The target was a bacterial SnoaL-like domain-containing protein: MNTEQIAQRLVELCRQGEYEQAQVELYADDAVSIEPEGLPPEALGNVRGMDAIREKGRKFNEGIETMHGSSVSDPVVAGNWFSLSMRLDVTMKGRGRIDMSEICVYRVRDGKIVHEQFFYDVG

The starting binder was an antibody Fv, with heavy and light variable domains: VH: QVQLVQSGAEVKKPGSSVKVSCKASGYTLTEFDRSWVRQAPGQGLEYLGYIHFRTGNTNYNEKFKGRVTITADKSTSTAYMELSSLRSEDTAVYYCAREYLLIFWPFFIDVWGQGTMVTVSS VL: DVVMTQSPLSLPVTLGQPASISCRSSQSLLYFKDDSVLNWFQQRPGQSPRRLIYKASNRLSGVPDRFSGSGSGTDFTLKISRVEAEDVGVYYCMQNLKEPLTFGQGTKLEIK

The predicted pose of the binder on its target:
Amino acid sequence: MNTEQIAQRLVELCRQGEYEQAQVELYADDAVSIEPEGLPPEALGNVRGMDAIREKGRKFNEGIETMHGSSVSDPVVAGNWFSLSMRLDVTMKGRGRIDMSEICVYRVRDGKIVHEQFFYDVG
Amino acid sequence: QVQLVQSGAEVKKPGSSVKVSCKASGYTLTEFDRSWVRQAPGQGLEYLGYIHFRTGNTNYNEKFKGRVTITADKSTSTAYMELSSLRSEDTAVYYCAREYLLIFWPFFIDVWGQGTMVTVSS
Amino acid sequence: DVVMTQSPLSLPVTLGQPASISCRSSQSLLYFKDDSVLNWFQQRPGQSPRRLIYKASNRLSGVPDRFSGSGSGTDFTLKISRVEAEDVGVYYCMQNLKEPLTFGQGTKLEIK
């Protein structure tokens, strides 16, 4: 698949809530996952490799008490990169309901995602 | 890098209210959540509640519900804590702190203001 | 509310000797199956509290390596391998898993 096809497939799977399937289907084994700078040390942080990326996702999902909804934008594609925005309306364990938005940026190499990077406000 | 500056000390009479300000400064992350903690003289720390700065949503310690109001002014990066129906046992240092949302952690307090002494006396 | 219980409440220590502070929570602080949401704070005389340890055992940047945290679930310990004069103050454990956030009573560390 080319970069545009990968971007469309990722958006399709995320809209269906199939985040784990997206990682199985679209990610390279050596992909890296990058969080915003300036996060506190207890944040999940930057990781390399699909085992670590799955673990980061598992920790995120275990913190969710109730998923009220989400939305995923259409992708913006340029060369071997694409971006999208996500919005999450979620109740976290031990907290109230929160509404968060992020920009997600991805790099494609050899038909697989090799880099994901997230941008969101902390606070 | 992030700094929280609180309003000055106050002396109040029983039955009145006090409003303490907490201004955040720094390059990019001044819209973070604010929490409030107090410490009576010679006593430990007691959590009052927090405000989600971007939405204005609040969550209060049940002990203080009905008496505490936390608000935010986004234009000045300032949070306010107001405590009403003051009593002598409300005499304490009131701290604001940065509490920030990590989507996988409930609450974090990492940066503290300098504290505001509130004395309640007749 | 989650009740946090510290012992001892007063800890006189000879300079250069180890110190140990216990914290017990009334409920498990486990999150993500293997992370305990337990923090340790230091409050030096006349100062605001300073966070030393997060997730029970992880030092924040700039915290001397003579401070260490251990424990999981409900039982936690803060250790100072060799107490220095600058370590005088009150130490608090805090849980941030459940509302309201709650602190232990504090342990006053003094040089004897």
């Amino acid at each position: 698949m080319n970069t545009e096809q990968i971007a469309q497939r990722l958006v399709e799977l995320c809209r269906q809530g199939e985040y784990e399937q997206a990682q199985v289907e679209l990610y390279a084994d050596d992909a890296v996952s990058i969080e915003p700078e300036g996060l506190p040390p207890e944040a999940l942080g930057n990781v390399r490799g699909m085992d670590a990326i799955r673990e980061k996702g598992r920790k995120f999902n275990e913190g969710i008490e109730t998923m009220h909804g989400s939305s995923v934008s259409d992708p913006v594609v340029a060369g071997n990169w694409f971006s999208l925005s996500m919005r999450l309306d979620v109740t976290m364990k031990g907290r109230g309901r929160i509404d968060m938005s992020e920009i997600c940026v991805y790099r494609v190499r050899d038909g697989k995602i090799v880099h994901e990077q997230f941008f969101y406000d902390v606070g | 890098q992030v700094q929280l500056v609180q309003s000055g000390a106050e002396v109040k009479k029983p039955g009145s209210s006090v409003k303490v300000s907490c201004k955040a400064s720094g390059y990019t992350l001044t819209e973070f959540d604010r929490s409030w903690v107090r410490q009576a003289p010679g006593q430990g720390l007691e959590y009052l509640g927090y405000i989600h700065f971007r939405t204005g949503n609040t969550n209060y310690n049940e002990k203080f519900k009905g008496r505490v109001t936390i608000t935010a002014d986004k234009s000045t990066s300032t949070a306010y804590m107001e405590l009403s129906s003051l009593r002598s046992e409300d005499t304490a240092v009131y701290y604001c702190a940065r509490e920030y949302l990590l989507i996988f952690w409930p609450f974090f307090i990492d940066v503290w203001g300098q504290g505001t002494m509130v004395t309640v006396s007749s | 509310d989650v009740v946090m219980t510290q012992s001892p409440l007063s800890l006189p220590v000879t300079l250069g000797q180890p110190a140990s502070i216990s914290c017990r929570s009334s409920q498990s602080l486990l999150y993500f199956k293997d992370d305990s949401v337990l923090n340790w704070f230091q409050q030096r005389p006349g100062q605001s509290p300073r966070r030393l340890i997060y997730k029970a055992s992880n030092r924040l940047s700039g915290v001397p390596d003579r401070f260490s945290g251990s424990g999981s679930g409900t039982d936690f310990t803060l250790k100072i391998s060799r107490v220095e004069a600058e370590d005088v103050g009150v130490y608090y454990c805090m849980q941030n898993l459940k509302e309201p956030l709650t602190f232990g009573q504090g342990t006053k560390l003094e040089i004897k």

The site combined a target loop from Pro40 to Leu44, a helix carrying Lys59, Phe60 and Glu62, the stretch from Lys93 to Met100, and the tail ending at Gly123. The hydrophobic heavy CDR3 loop supplied much of the packing, while light CDR1 lay against the helix. Both chains met at target Glu42, which formed a salt bridge with light Arg51.

Residues are numbered sequentially along each chain, not by an antibody scheme. Every structure and binding outcome here came from computation rather than experiment.

## Candidate 1: light Phe32Thr

Light Phe32, in CDR1, rested against target Lys59 and Glu62. With Phe32Thr, the binder was predicted to hold the target more avidly, and this candidate became the current lead.

Threonine kept the Glu62 contact. Elsewhere, backbone hydrogen bonds appeared between heavy Leu101 and target Gly123 and between light Tyr31 and target Lys93, while heavy Ile103 reached target Tyr120. A small polar residue may have suited this charged stretch of helix better than a ring, letting other loops settle.

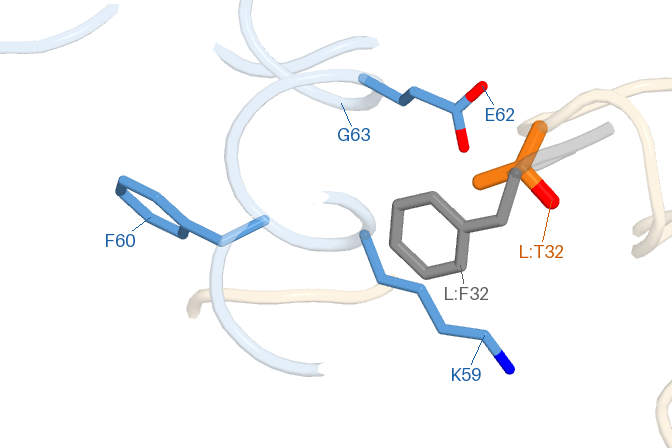
Light Phe32Thr beside target Lys59, Phe60, Glu62 and Gly63, with the old side chain gray, the new one orange and target residues blue. Only one of the repeated predictions is pictured each time, with dashes for its possible hydrogen bonds; only those that persist from model to model count as bonds in the text.

## Candidate 2: heavy Phe108Val

Heavy Phe108, in CDR3, lay against target Pro40 and Glu42. Modeling suggested that the binder retained its affinity with Phe108Val, and the current lead stayed as it was.

Valine touched both residues, and heavy His52 gained a hydrogen bond to the backbone of target Gly123. A smaller nonpolar group was apparently enough here.

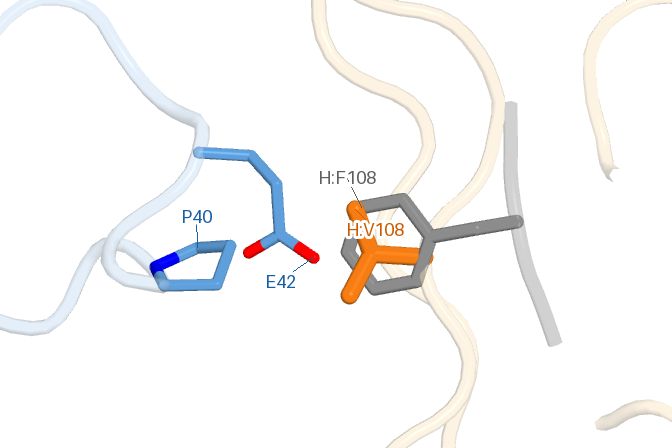
Heavy Phe108Val with target Pro40 and Glu42.

## Candidate 3: light Lys33Tyr

Light Lys33, in CDR1, only grazed target Glu62. The predicted effect of Lys33Tyr on affinity was detrimental, so lysine stayed.

Tyrosine found no lasting partner. Heavy Asp33 and Glu99 gained salt bridges to target Arg95, but heavy CDR3 lost its backbone bond to target Gly123 and some packing against Pro40 and Tyr120. Those distant losses may have outweighed the gains.

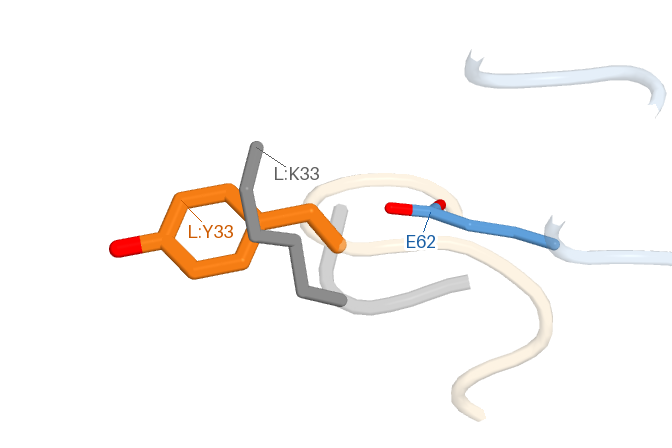
Light Lys33Tyr with target Glu62.

## Candidate 4: heavy Leu102Ile

Heavy Leu102, in CDR3, sat among target Pro40, Glu42, Ala43 and Val122. Applied to the current lead, Leu102Ile was computed to make little difference to binding, and it was not kept.

Isoleucine preserved those contacts and added a backbone hydrogen bond with target Arg95, while light Lys33 came near the similarly charged target Arg58. The site seemed to accept either branching pattern.

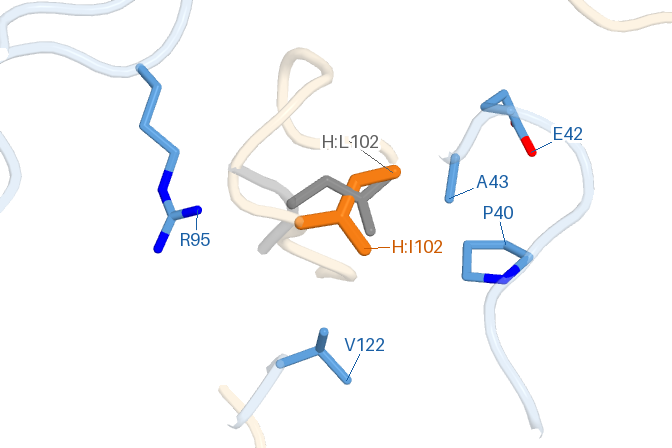
Heavy Leu102Ile among target Pro40, Glu42, Ala43, Arg95 and Val122.

## Candidate 5: heavy Leu102Val

Leu102Val shortened the same heavy side chain, which spanned the target's Pro40 loop and Val122. In the model, this variant seemed to bind about as strongly as the current lead, which kept its leucine.

Valine held on to target Pro40 and Ala43 but no longer reached Glu42 or Val122, suggesting that the extra reach contributed little.

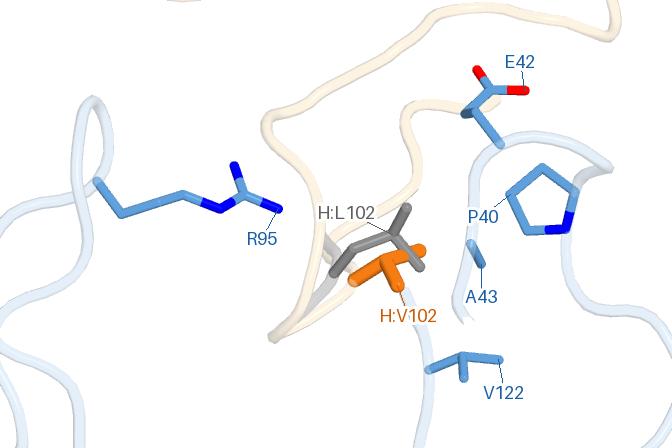
Heavy Leu102Val with target Pro40, Glu42, Ala43, Arg95 and Val122.

## Candidate 6: light Thr32Leu

Light Thr32 leaned on target Glu62. Once Thr32Leu was introduced, the antibody became a weaker binder in the prediction, and threonine remained.

Leucine touched target Glu62 and Gly63, but heavy CDR3 lost the Gly123 bond and Tyr120 contact that had arrived with threonine. Both leucine and phenylalanine fared worse than threonine, so bulky hydrophobic residues probably fitted poorly here.

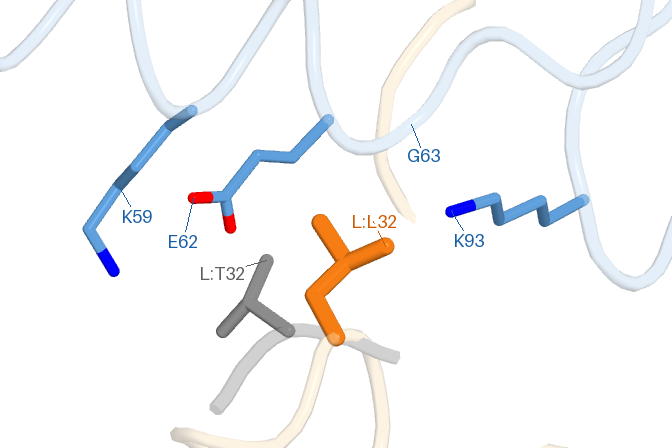
Light Thr32Leu with target Lys59, Glu62, Gly63 and Lys93.

## Candidate 7: light Tyr31Asp

Light Tyr31, in CDR1, packed against target Gly63 and Lys93 and made a backbone hydrogen bond with the latter. With Tyr31Asp, the binder was expected to bind far less avidly, and the mutation was dropped.

The variant could not be placed reliably on the target, so its contacts were unknown. A short, charged aspartate plausibly could not replace a broad ring linking two parts of the site.

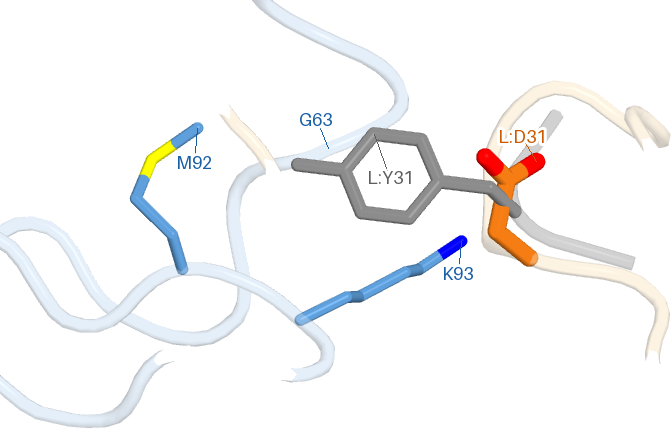
Light Tyr31Asp, laid onto the earlier design's pose, with target Gly63, Met92 and Lys93.

## Candidate 8: heavy Phe104Val

Heavy Phe104, midway along CDR3, pressed against target Leu44 and Phe60. Modeling suggested that Phe104Val cost the binder affinity, so it was set aside.

Valine still touched both residues, although heavy Leu102 lost contact with target Glu42. The smaller side chain likely filled this hydrophobic patch less completely.

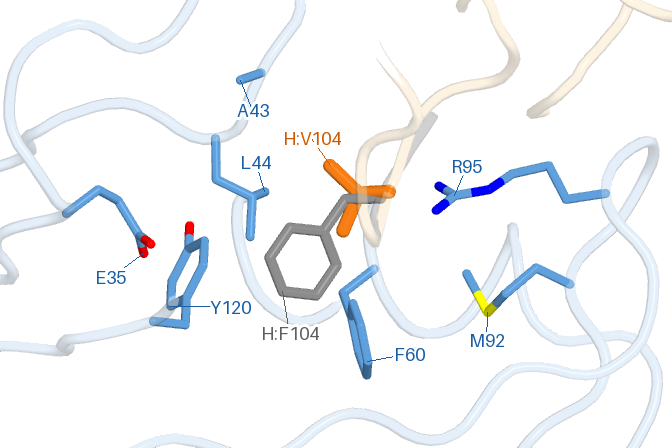
Heavy Phe104Val with target residues including Leu44, Phe60 and Tyr120.

## Candidate 9: heavy Phe107Pro

Heavy Phe107, in CDR3, made only glancing contact with target Gly94 and Arg95. The computed effect of Phe107Pro on affinity was beneficial, and it joined light Phe32Thr in the current lead.

Proline packed against target Arg95 as heavy Leu101 gave up that contact, and heavy Ile103 reached target Val122. Proline restricts the backbone, so a second one beside heavy Pro106 may have steadied a useful loop shape.

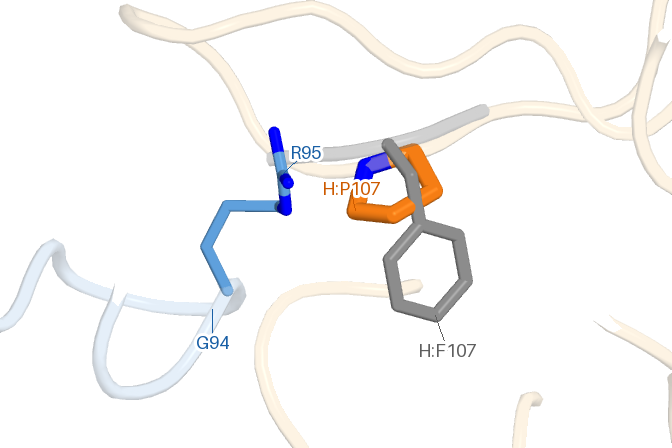
Heavy Phe107Pro with target Gly94 and Arg95.

## Candidate 10: heavy Phe104Leu

Heavy Phe104 now touched target Met100 and Tyr120 as well as Leu44 and Phe60. Applied to the current lead, Phe104Leu was predicted to disfavor binding strongly, and it was rejected.

Leucine reached only target Leu44 and Phe60, and neighboring heavy residues lost contacts with target Gly123 and Glu42. Together with the valine result, this suggested that the patch needed a large, flat ring as well as hydrophobicity.

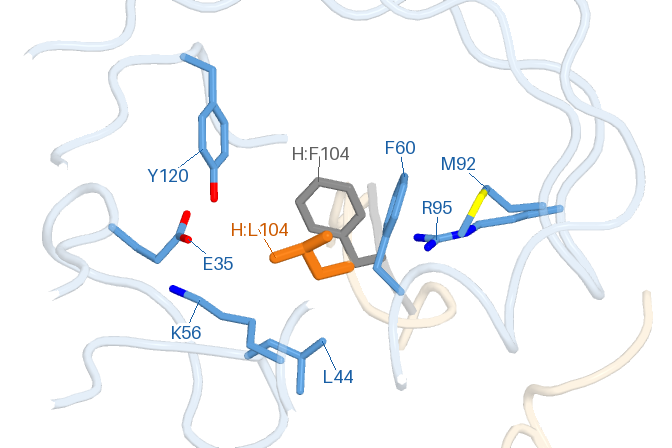
Heavy Phe104Leu with target residues including Leu44, Phe60, Met92 and Tyr120.

## Candidate 11: heavy Pro107Tyr

Pro107Tyr put an aromatic ring where heavy Pro107 met target Arg95. The modeled variant seemed to bind less strongly than the current lead, so proline stayed.

Tyrosine also touched Arg95, but heavy Ile103 lost target Val122 and heavy Phe104 lost target Met100. With both aromatics trailing proline, loop shape probably mattered more here than side-chain area.

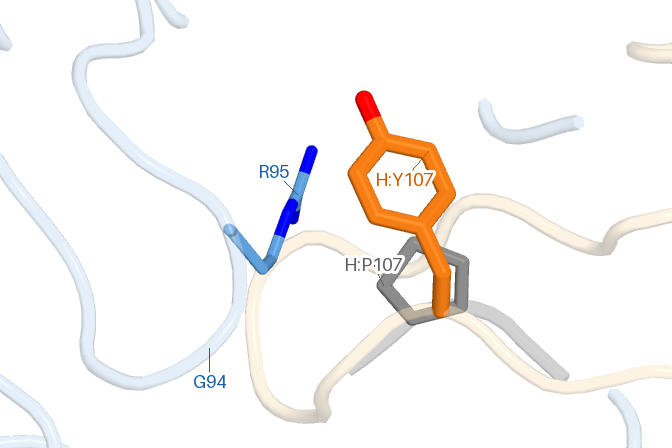
Heavy Pro107Tyr with target Gly94 and Arg95.

## Candidate 12: heavy Phe108Tyr

Phe108Tyr added a hydroxyl to the heavy CDR3 ring lying against target Pro40 and Glu42. Once it was introduced, predicted binding weakened, and the mutation was left out.

The contacts were unchanged and did not explain the loss. Since valine was tolerated, one possibility was a cost for partly burying a polar group.

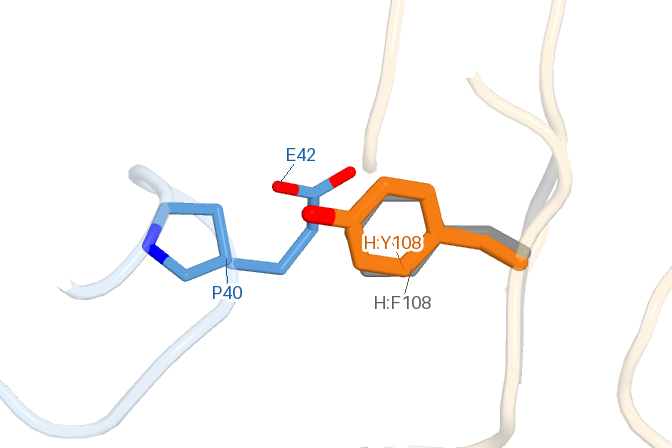
Heavy Phe108Tyr with target Pro40 and Glu42.

## Candidate 13: light Tyr54Trp

Light Tyr54, a framework residue, rested on target Pro41 and Glu42. With Tyr54Trp, the binder was predicted to bind much less avidly, and tyrosine was retained.

Tryptophan kept both contacts, but neighboring light Lys55 lost its packing against target Glu42 and its hydrogen bond to that residue's backbone. The larger ring may have crowded its neighbor away.

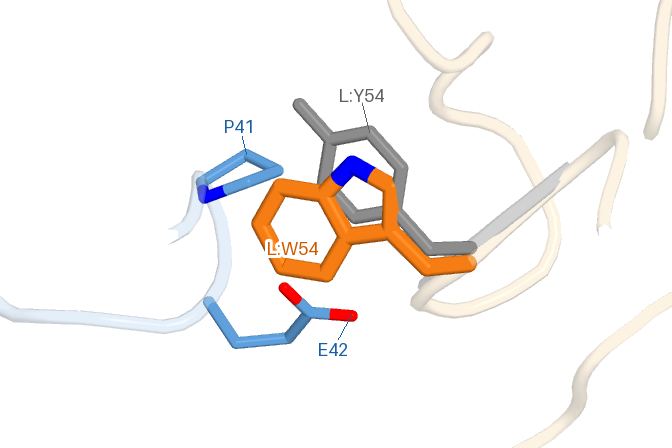
Light Tyr54Trp with target Pro41 and Glu42.

## Candidate 14: heavy Leu101Thr

Heavy Leu101, in CDR3, held target Gly123 through a hydrogen bond between their backbones. Modeling suggested that affinity was about the same after Leu101Thr, leaving the current lead in place.

Threonine kept the bond and touched target Arg95. An interaction made by the backbone can survive a change of side chain, which likely explained the tolerance.

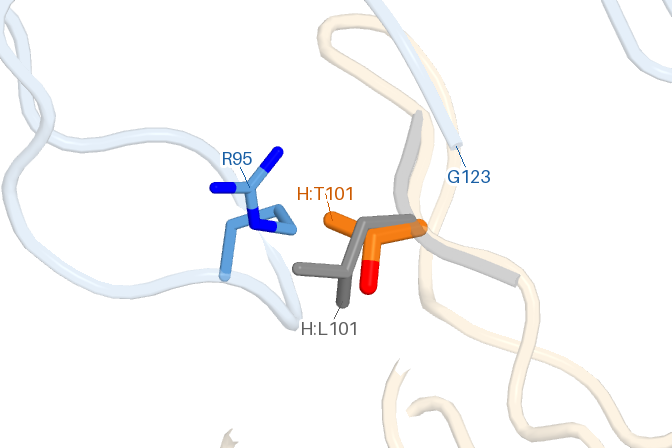
Heavy Leu101Thr with target Arg95 and Gly123.

## Candidate 15: heavy Glu99Met

Heavy Glu99, at the base of CDR3, just brushed target Gly123. The expected effect of Glu99Met on affinity was favorable, and it was carried into the current lead.

Methionine made no persistent contact with the target, though light Leu97 gained packing against target Lys93. The benefit was presumably indirect, perhaps from better support for the loop or from removing a charge near the target's terminal carboxylate.

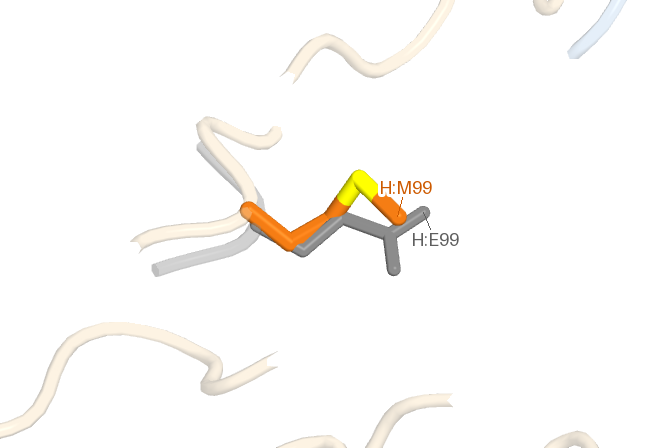
Heavy Glu99Met, with no target residue close enough to be drawn.

## Candidate 16: heavy Asp33Ser

Heavy Asp33, in CDR1, had no stable contact with the target. Applied to the current lead, Asp33Ser was predicted to be neutral for binding and was not adopted.

Serine's backbone formed a hydrogen bond with that of target Gly123. Such a bond may gain little when it merely replaces bonds to water.

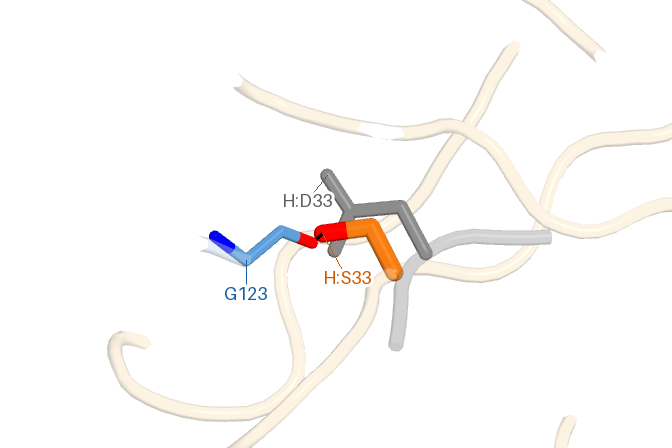
Heavy Asp33Ser with target Gly123.

## Candidate 17: heavy Trp105Tyr

Heavy Trp105, in CDR3, lay against target Glu42. In the prediction, the Trp105Tyr variant appeared to bind far less strongly than the current lead, and it was discarded.

Tyrosine touched target Glu42 and Ala43 and made a backbone hydrogen bond with Arg95, but the binder shifted position. Heavy CDR1 gained contacts with the target's tail, while heavy Leu101 lost its bond to target Gly123 and heavy Leu102 left target Pro40 and Glu42. Tryptophan's bulk may have helped keep CDR3 seated.

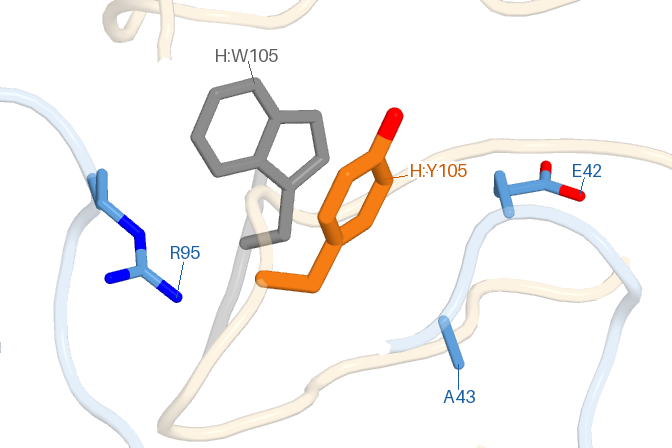
Heavy Trp105Tyr with target Glu42, Ala43 and Arg95.

## The best design and what the target favored

Candidate 15 was the best overall, combining light Phe32Thr with heavy Glu99Met/Phe107Pro. It was predicted to bind far better than the start, with a confidently modeled interface.

Its sequence was: VH: QVQLVQSGAEVKKPGSSVKVSCKASGYTLTEFDRSWVRQAPGQGLEYLGYIHFRTGNTNYNEKFKGRVTITADKSTSTAYMELSSLRSEDTAVYYCARMYLLIFWPPFIDVWGQGTMVTVSS VL: DVVMTQSPLSLPVTLGQPASISCRSSQSLLYTKDDSVLNWFQQRPGQSPRRLIYKASNRLSGVPDRFSGSGSGTDFTLKISRVEAEDVGVYYCMQNLKEPLTFGQGTKLEIK

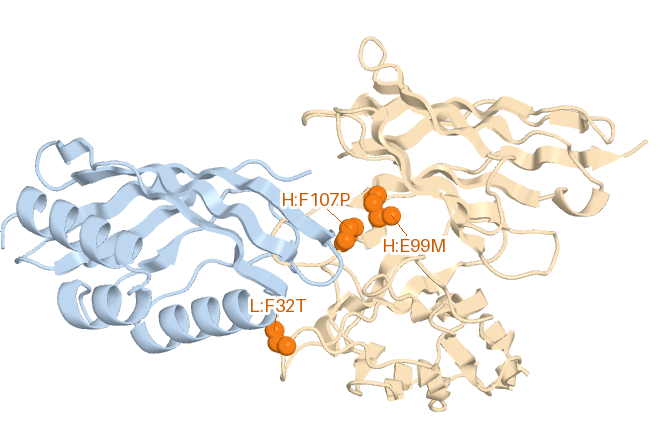
The whole final complex, with the target pale blue, the binder pale orange and side chains that differ from the start as orange spheres.

The predictions favored an interface carried by aromatic side chains of particular sizes: heavy Phe104 against target Leu44, Phe60, Met100 and Tyr120, heavy Trp105 and light Tyr54 around target Glu42, and light Tyr31 across target Gly63 and Lys93. Salt bridges from light Arg51 to target Glu42 and from light Asp35 to target Lys59 accompanied them, though neither was tested by mutation.

Around that core, the models preferred a small polar threonine at light 32, proline at heavy 107 and uncharged methionine at heavy 99. They tolerated threonine at heavy 101, serine at heavy 33, isoleucine or valine at heavy 102, and valine at heavy 108.

They argued against bulky hydrophobic residues at light 32, aromatics at heavy 107, and tyrosine at light 33 or heavy 108. The largest predicted losses came from altering the core rings, even by swaps as conservative as exchanging tyrosine and tryptophan.